# Nanobody design against a FeoA-like domain

The target is a ferrous iron transporter FeoA-like domain-containing protein from Eubacteriales.

Target sequence: MYYAKDGQQYIVTQAPQVGILKSLGIVENAVIQKQLTYRMGGPVLLRIDSCEIAIGKDFAEKIMVRG

The site combines strands carrying target L36, Y38, L45 and C51 to I55, a loop running from R39 to G41, and a hydrophobic helical patch of I20, L21, L24 and F59. The binder is a nanobody, numbered sequentially along its chain rather than by an antibody scheme.

Starting binder: QVQLVETGGGLVQAGGSLRLSCATSGFTLSSYYDGWYRQAPGKERELVASIYDDGSTDYADSVKGRFTISRDNAKNTISLEMNSLKPDDTAVYYCNILLDENIGKLNWGQGTQVTVSS

Predicted complex (target, then binder):
Amino acid sequence: MYYAKDGQQYIVTQAPQVGILKSLGIVENAVIQKQLTYRMGGPVLLRIDSCEIAIGKDFAEKIMVRG
Amino acid sequence: QVQLVETGGGLVQAGGSLRLSCATSGFTLSSYYDGWYRQAPGKERELVASIYDDGSTDYADSVKGRFTISRDNAKNTISLEMNSLKPDDTAVYYCNILLDENIGKLNWGQGTQVTVSS
């Protein structure tokens, strides 16, 4: 999802199975809205339900999505 | 834990100016990605300006040329200078600070109300 277009909604197809991502709701079939990507390898800001979440580039590259 | 206090909002006529300030506490400022956001009634919160650790800046198209973000690391403050204000700029303005630890829910302050009348 790191390289996906900003401002669009996506469905998670694959994510690392780690507790912090799961606790944030970043799991297979989750619906996420990607708000923006800070440049220069900065974090991704996304919205899940009513929560706004920051995800660093390393994790964001490992989260696969479909539009 | 970082605490964020936004100040500087108010009522201003169209074409006027305001300077918002964001005071941070709870640690020495070493953040990499800082931003000002705004939320109008019934709309989603949007990023309007960001400043990076190298001092470079980005702006939403709707505020380019009118808003200027700046950071004072000695005072742990982030400021937003807003010029040529329009009624469409009416919103609650929030700051936030993203540290190099890049996973978690964002915590928002109470924000500061900016109201631009015609």
């Amino acid at each position: 999802m790191y390289y996906a277009k900003d401002g669009q909604q996506y469905i998670v197809t694959q994510a690392p199975q780690v507790g912090i991502l799961k606790s944030l709701g970043i799991v297979e079939n989750a619906v996420i809205q990607k708000q923006l990507t800070y440049r220069m390898g900065g974090p991704v800001l996304l919205r899940i339900d009513s929560c706004e979440i920051a995800i660093g580039k390393d994790f964001a590259e490992k989260i696969m999505v479909r539009g | 834990q970082v605490q964020l206090v936004e100040t500087g909002g108010g009522l201003v006529q169209a074409g006027g100016s305001l300077r918002l300030s964001c005071a941070t506490s709870g640690f020495t400022l070493s953040s990499y990605y800082d931003g000002w956001y705004r939320q109008a009634p019934g709309k989603e919160r949007e990023l309007v300006a960001s400043i990076y650790d190298d001092g470079s800046t980005d702006y939403a198209d709707s505020v380019k040329g009118r808003f200027t973000i700046s950071r004072d690391n000695a005072k742990n403050t982030i400021s937003l200078e807003m010029n040529s204000l329009k009624p469409d700029d009416t919103a609650v303005y929030y700051c936030n600070i993203l540290l190099d630890e890049n996973i978690g829910k964002l915590n928002w302050g109470q924000g500061t109300q900016v109201t631009v009348s015609s």

All structures and effects on binding described here come from computational prediction, not measurement. Each candidate makes replacements in the baseline, the best design up to that point, and is compared with it.

## The CDR3 strand and the surface around target Y38

Were the binder to take on N102I/L106H, the predicted result would be weaker binding. In the baseline, these CDR3 residues form backbone hydrogen bonds with target G56 and E52 respectively, and L106 rests against target L45 and E52. The candidate cannot be placed reliably. A polar histidine may suit that leucine surface poorly, but neither replacement is tested alone.

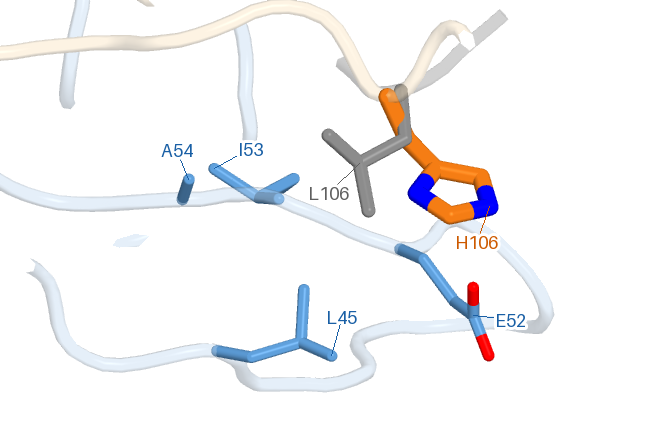
L106H beside target L45, E52, I53 and A54, with the old side chain gray, the new one orange and target residues blue. Each close-up shows one of several predicted models, with close polar atoms joined by dashes; a bond that most other predictions lack is treated as absent in the text.

G35K/Y52P makes predicted binding weaker. Binder G35, in CDR1, only grazes target Y38, while Y52, in CDR2, lies against target Y38 and R39 and hydrogen-bonds to the R39 backbone. No dependable pose emerges. Proline removes the ring and its hydroxyl, and lysine adds bulk where there was no side chain, so either could be responsible.

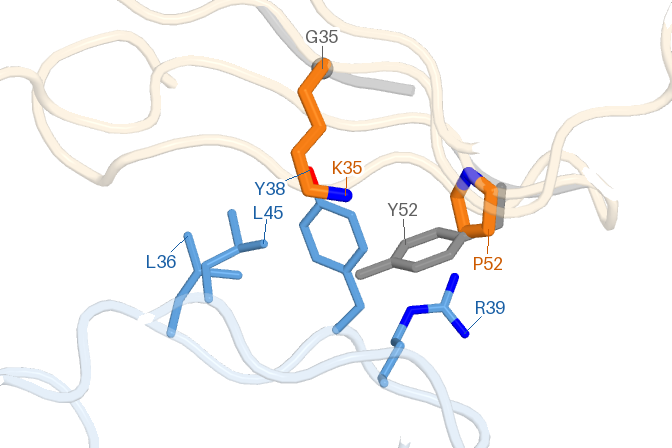
Y52P and G35K near target L36, Y38, R39 and L45, with the variant laid onto the earlier design's pose.

Computationally, the binder carrying G104Q compares favorably with the baseline. This CDR3 position keeps its backbone hydrogen bond to target A54, and binder N102 gains contact with target F59, although contacts from binder Y37, S50 and D54 lapse. Replacing a flexible glycine may steady the strand. G104Q is carried forward.

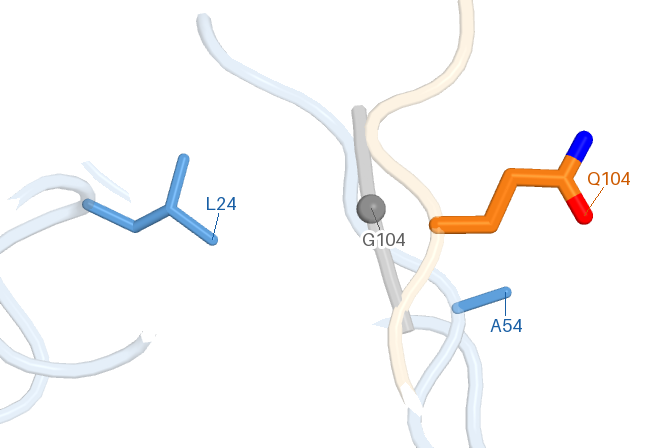
G104Q with target L24 and A54.

The S56I/I103K variant's predicted affinity falls sharply. In the baseline, CDR2 residue S56 hydrogen-bonds to target R39, and CDR3 residue I103 nestles among target I20, L21 and F59. The candidate has no trustworthy pose. Burying a lysine there is probably costly, though isoleucine also cannot supply the serine's hydrogen bond.

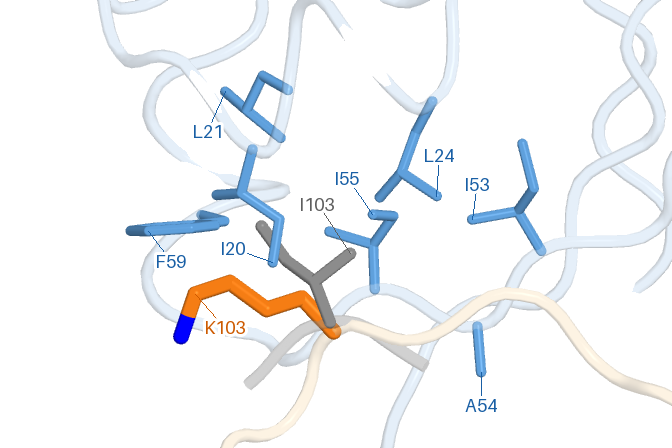
I103K among target I20, L21, L24, I53, A54, I55 and F59.

For D58Y/L98E, modelled binding deteriorates greatly. Binder D58, in CDR2, is at this stage only just in reach of target R39, while L98, in CDR3, leans on target Y38. The modelled complex is too uncertain to read. Removing an acid near arginine and adding one to a nonpolar contact are both plausible causes.

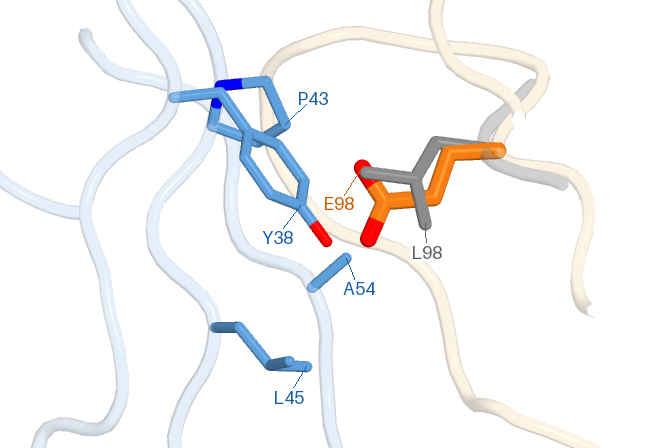
L98E near target Y38, P43, L45 and A54, with the variant laid onto the earlier design's pose.

## Target R39 and the backbone at A54

According to the prediction, T57Y/D58E binds about as well as the baseline. Binder Y57, like the threonine before it, merely brushes target R39. The longer E58 reaches that arginine and forms a salt bridge, but this brings no net gain, and the pair is not kept.

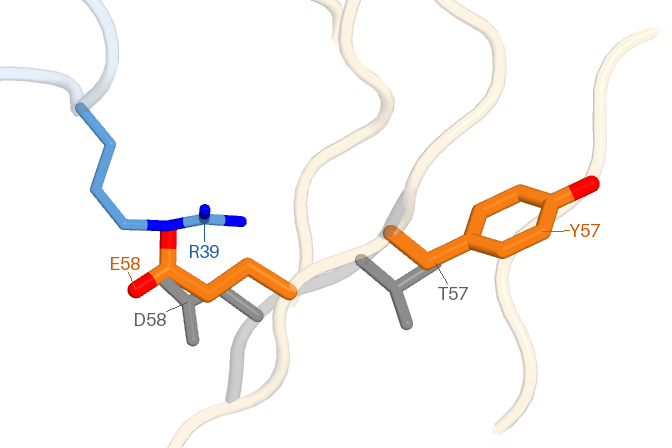
D58E and T57Y beside target R39.

With T57L/Q104E, the expected result is improved binding. Binder position 57 trades a glancing contact with target R39 for one with M40, and E104 keeps the backbone bond to target A54. Framework Y37 gains contact with target L36 and L45, and binder L47 with target Y38, while the bond from binder S56 to target R39 and the contact of binder L98 with target Y38 go. The binder seems to settle differently, and neither replacement can be credited separately. Both enter the baseline.

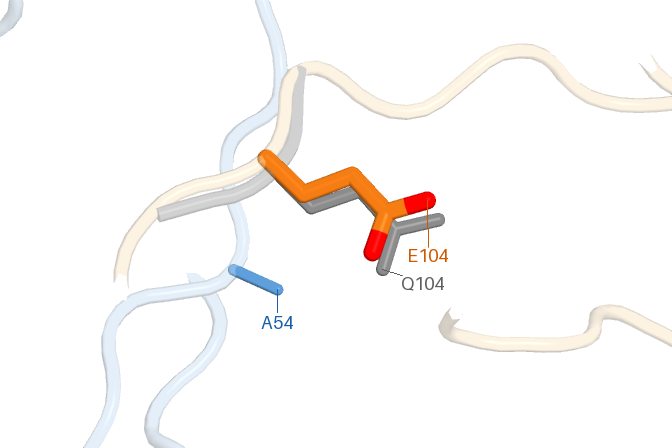
Q104E beside target A54.

E104Y makes predicted binding much weaker. The tyrosine keeps the backbone bond and adds side-chain contact with target A54. Binder L98 shifts from target A54 toward Y38, and binder N102 loses target F59, while I103 gains target I55. The ring may displace its neighbors, so added contact at one position need not help the whole loop.

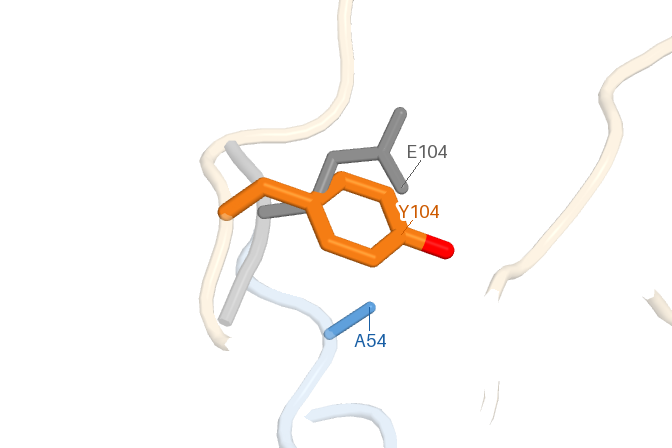
E104Y beside target A54.

## The nonpolar surfaces at target P43 and I20

In the calculation, Y33W/L98G compares very unfavorably with the baseline. In CDR1, binder Y33 covers target Y38, G42 and P43; tryptophan keeps Y38 and P43 but exchanges G42 for A54. Glycine at binder 98 gives up the leucine's hold on target P43 and A54. It probably leaves a gap, though the larger ring may also contribute.

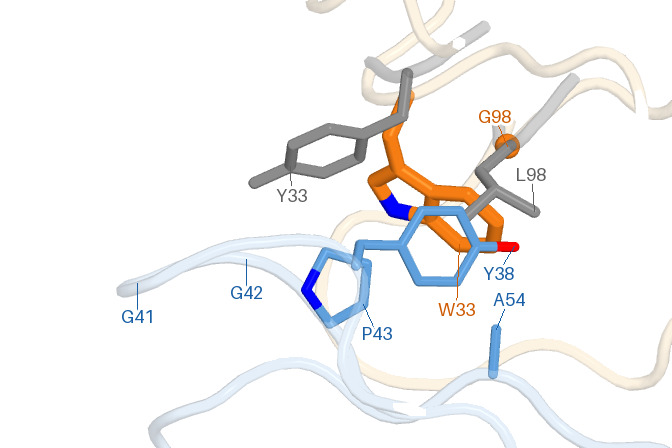
Y33W and L98G with target Y38, G41, G42, P43 and A54.

The I103E variant's computed affinity drops steeply. The isoleucine sits against target I20, L21 and F59, and with glutamate no reliable pose is found. Together with the earlier lysine candidate, this suggests that the patch rejects charge of either sign.

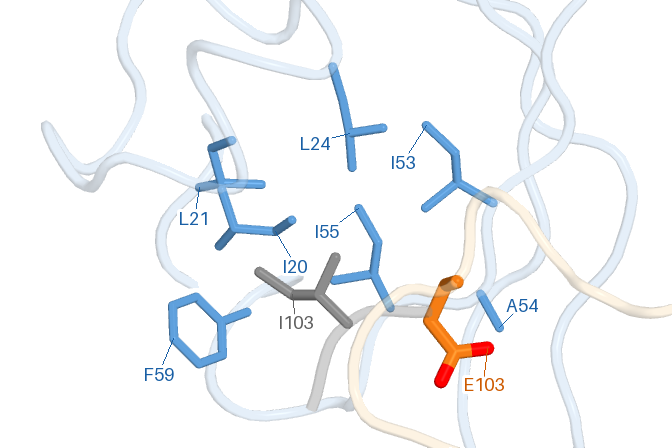
I103E near target I20, L21, L24, I53, A54, I55 and F59, with the variant laid onto the earlier design's pose.

For I103V, predicted binding is essentially unchanged. Valine reaches the same target I20, L21 and F59, suggesting that hydrophobic character matters more here than one extra carbon. The baseline keeps isoleucine.

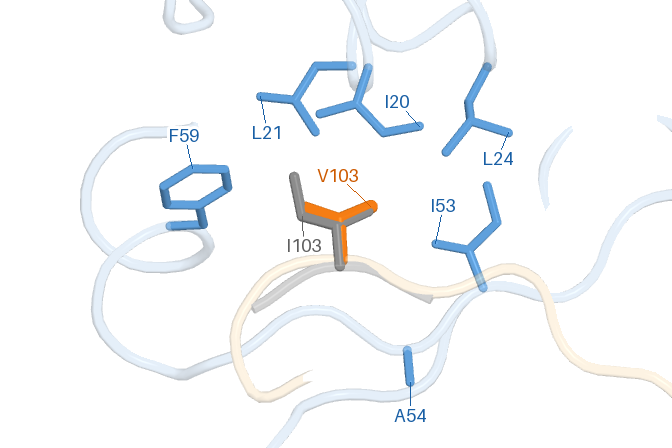
I103V among target I20, L21, L24, I53, A54 and F59.

According to the prediction, L98I/I103V binds better than the baseline. Binder I98 keeps target P43 and A54 and adds Y38, while V103 holds the helical patch; binder L106 loses side-chain contact with target E52 and I53. Since I103V alone is neutral, the gain probably comes from isoleucine's branched shape at 98, at least in this pairing. Both replacements are carried forward.

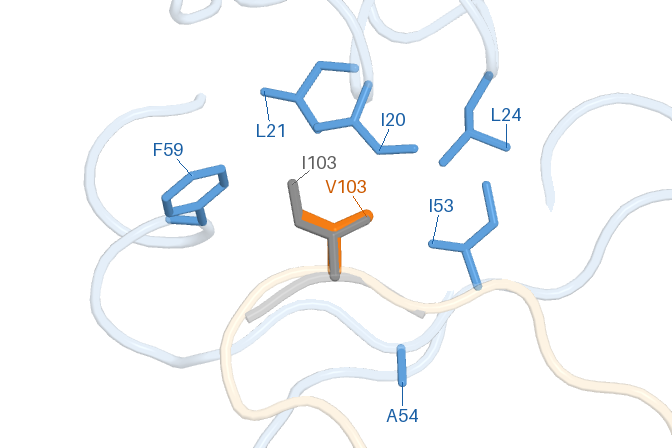
I103V with target I20, L21, L24, I53, A54 and F59.

## The edges of the interface

Were the binder to adopt L57T/E101R, the result would be a large predicted loss of binding. Threonine drops the light touch of binder L57 on target M40, while CDR3 position 101 skims target G56 with either side chain. Binder Y37 loses its packing against target L36 and Y38, and binder Y52 its bond to the target M40 backbone. These peripheral replacements seem to act indirectly.

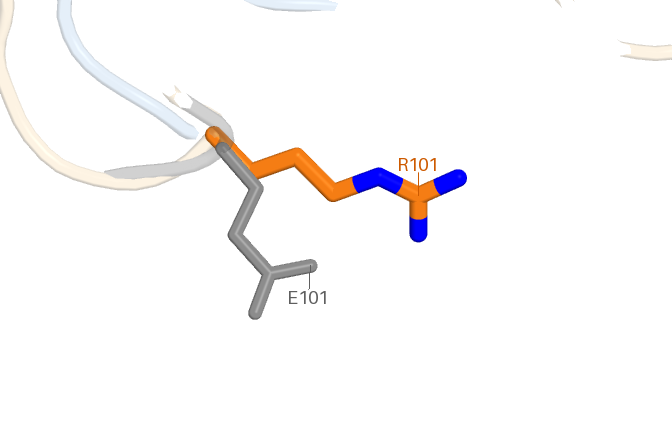
E101R, with no target residue close enough to be drawn.

E101R/E104Q makes modelled binding little different. Binder R101 remains marginal to target G56, and Q104 keeps the backbone bond to target A54. Arginine is tolerated here, which points toward L57T as the cause of the preceding loss, unless Q104 compensates. The baseline stands.

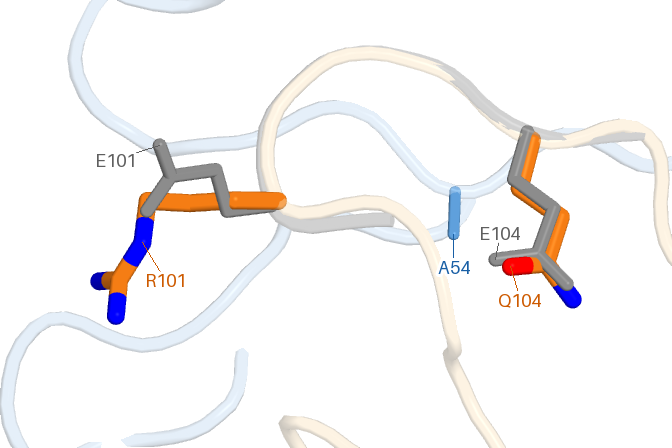
E104Q and E101R, with target A54.

## CDR2 against target Y38, R39 and M40

Computationally, S50Y binds far less well than the baseline. The small CDR2 serine fits against target Y38. Tyrosine keeps that contact and adds a hydrogen bond to the target R39 backbone, but framework W108 loses target L45. The ring may be too large to let the rest of the binder seat properly.

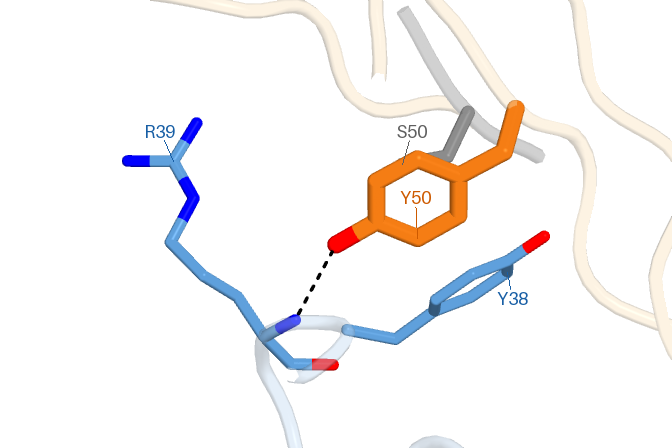
S50Y beside target Y38 and R39.

The S50D/L57M variant's expected affinity decreases substantially. Binder D50 makes no steady contact with the target, M57 grazes target M40 as leucine does, and framework D61 loses its salt bridge with target R39. A carboxylate may be unwelcome beside target Y38, though the methionine's share is unknown.

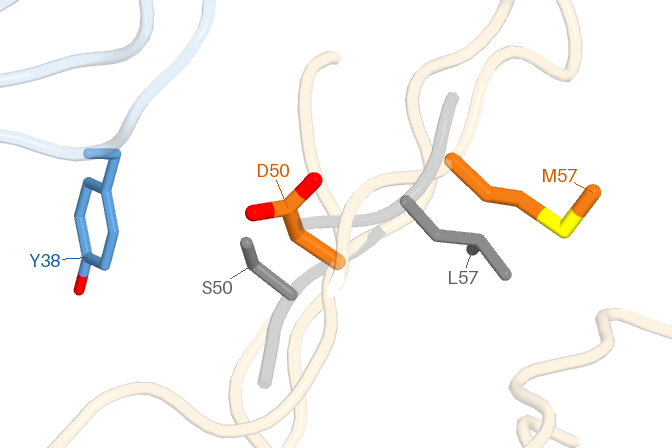
S50D and L57M, with target Y38.

For Y52F/E104R, predicted binding deteriorates markedly. Phenylalanine at binder 52 lies against target Y38, R39 and M40 but lacks the hydroxyl, and the bonds to the R39 and M40 backbone disappear. Binder R104 keeps its backbone bond to target A54, while binder Y37 loses packing against target L36 and Y38. The missing hydroxyl is a likely cause, but the charge reversal could matter too.

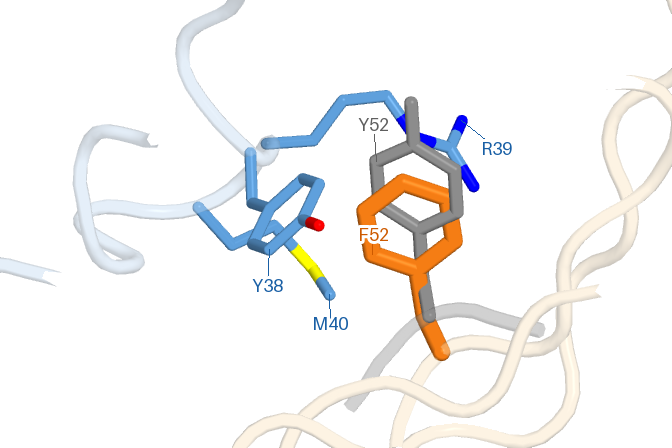
Y52F with target Y38, R39 and M40, with the old binder laid onto the new pose.

D58E/N102Y is predicted to bind much worse than the baseline. Binder E58 keeps the salt bridge with target R39 but loses M40, and Y102 retains the asparagine's contacts with target G56 and F59. Binder Y37 again loses packing, and Y52 its bond to target M40. The local contacts do not clearly explain so large a loss or identify which replacement causes it.

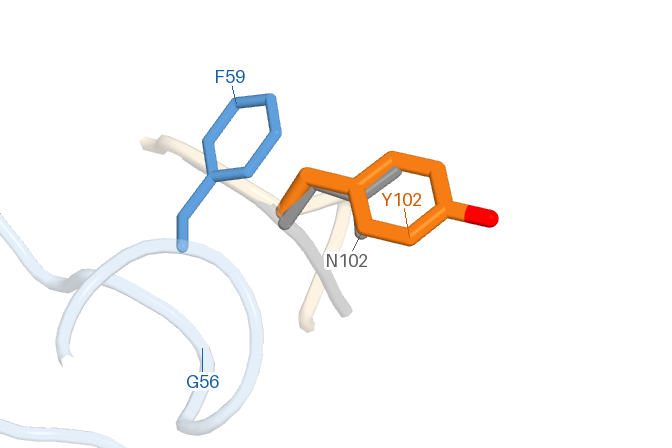
N102Y beside target G56 and F59.

Were the binder to take on Y52H, predicted binding would fall considerably. Histidine scarcely reaches target M40, giving up the tyrosine's packing against target Y38 and its backbone bonds to R39 and M40. Framework Y37, L47 and W108 also lose contacts. This single replacement suggests that tyrosine's reach and hydroxyl help position the whole binder.

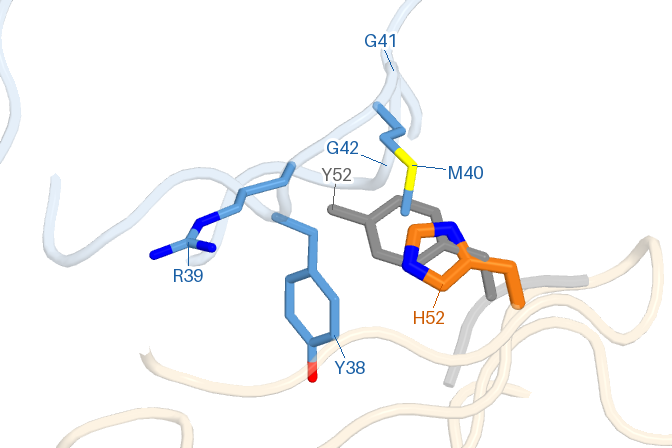
Y52H near target Y38, R39, M40, G41 and G42.

## What the predictions favor

The best design carries T57L/L98I/I103V/G104E. It is predicted to bind far better than the starting nanobody, with moderate confidence in the modelled interface.

Final binder: QVQLVETGGGLVQAGGSLRLSCATSGFTLSSYYDGWYRQAPGKERELVASIYDDGSLDYADSVKGRFTISRDNAKNTISLEMNSLKPDDTAVYYCNIILDENVEKLNWGQGTQVTVSS

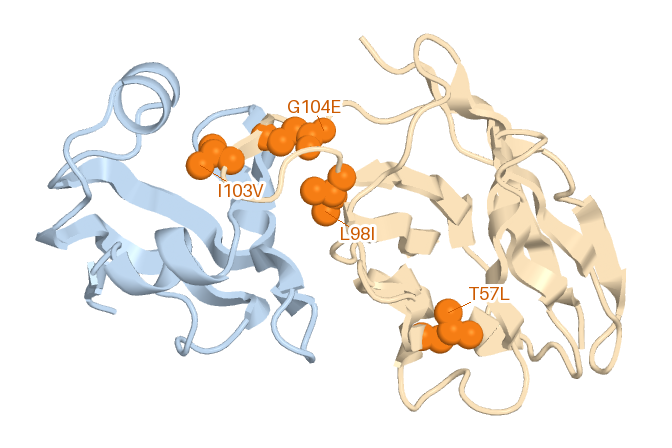
The final complex, with the target pale blue, the binder pale orange and side chains that differ from the start as orange spheres.

The predictions favor a CDR3 whose backbone pairs with target E52, A54 and G56 through binder positions 106, 104 and 102. Position 103 wants valine or isoleucine against target I20, L21 and F59, and position 98 favors isoleucine against target Y38, P43 and A54. Position 104 accommodates glutamate or glutamine.

Around target Y38 to M40, the favored arrangement is tyrosine at binder 52, a small serine at 50 and, less certainly, leucine at 57. In the final model, binder D58 and D61 pair with target R39, binder R45 pairs with target E52, and binder Y33, Y37, L47, L106 and W108 supply the surrounding packing.

The predictions argue against charge at binder 103, tyrosine at 50 or 104, and histidine at 52. On the evidence of paired replacements, they also disfavor glycine or an acid at 98, an acid at 50 and removal of the hydroxyl at 52.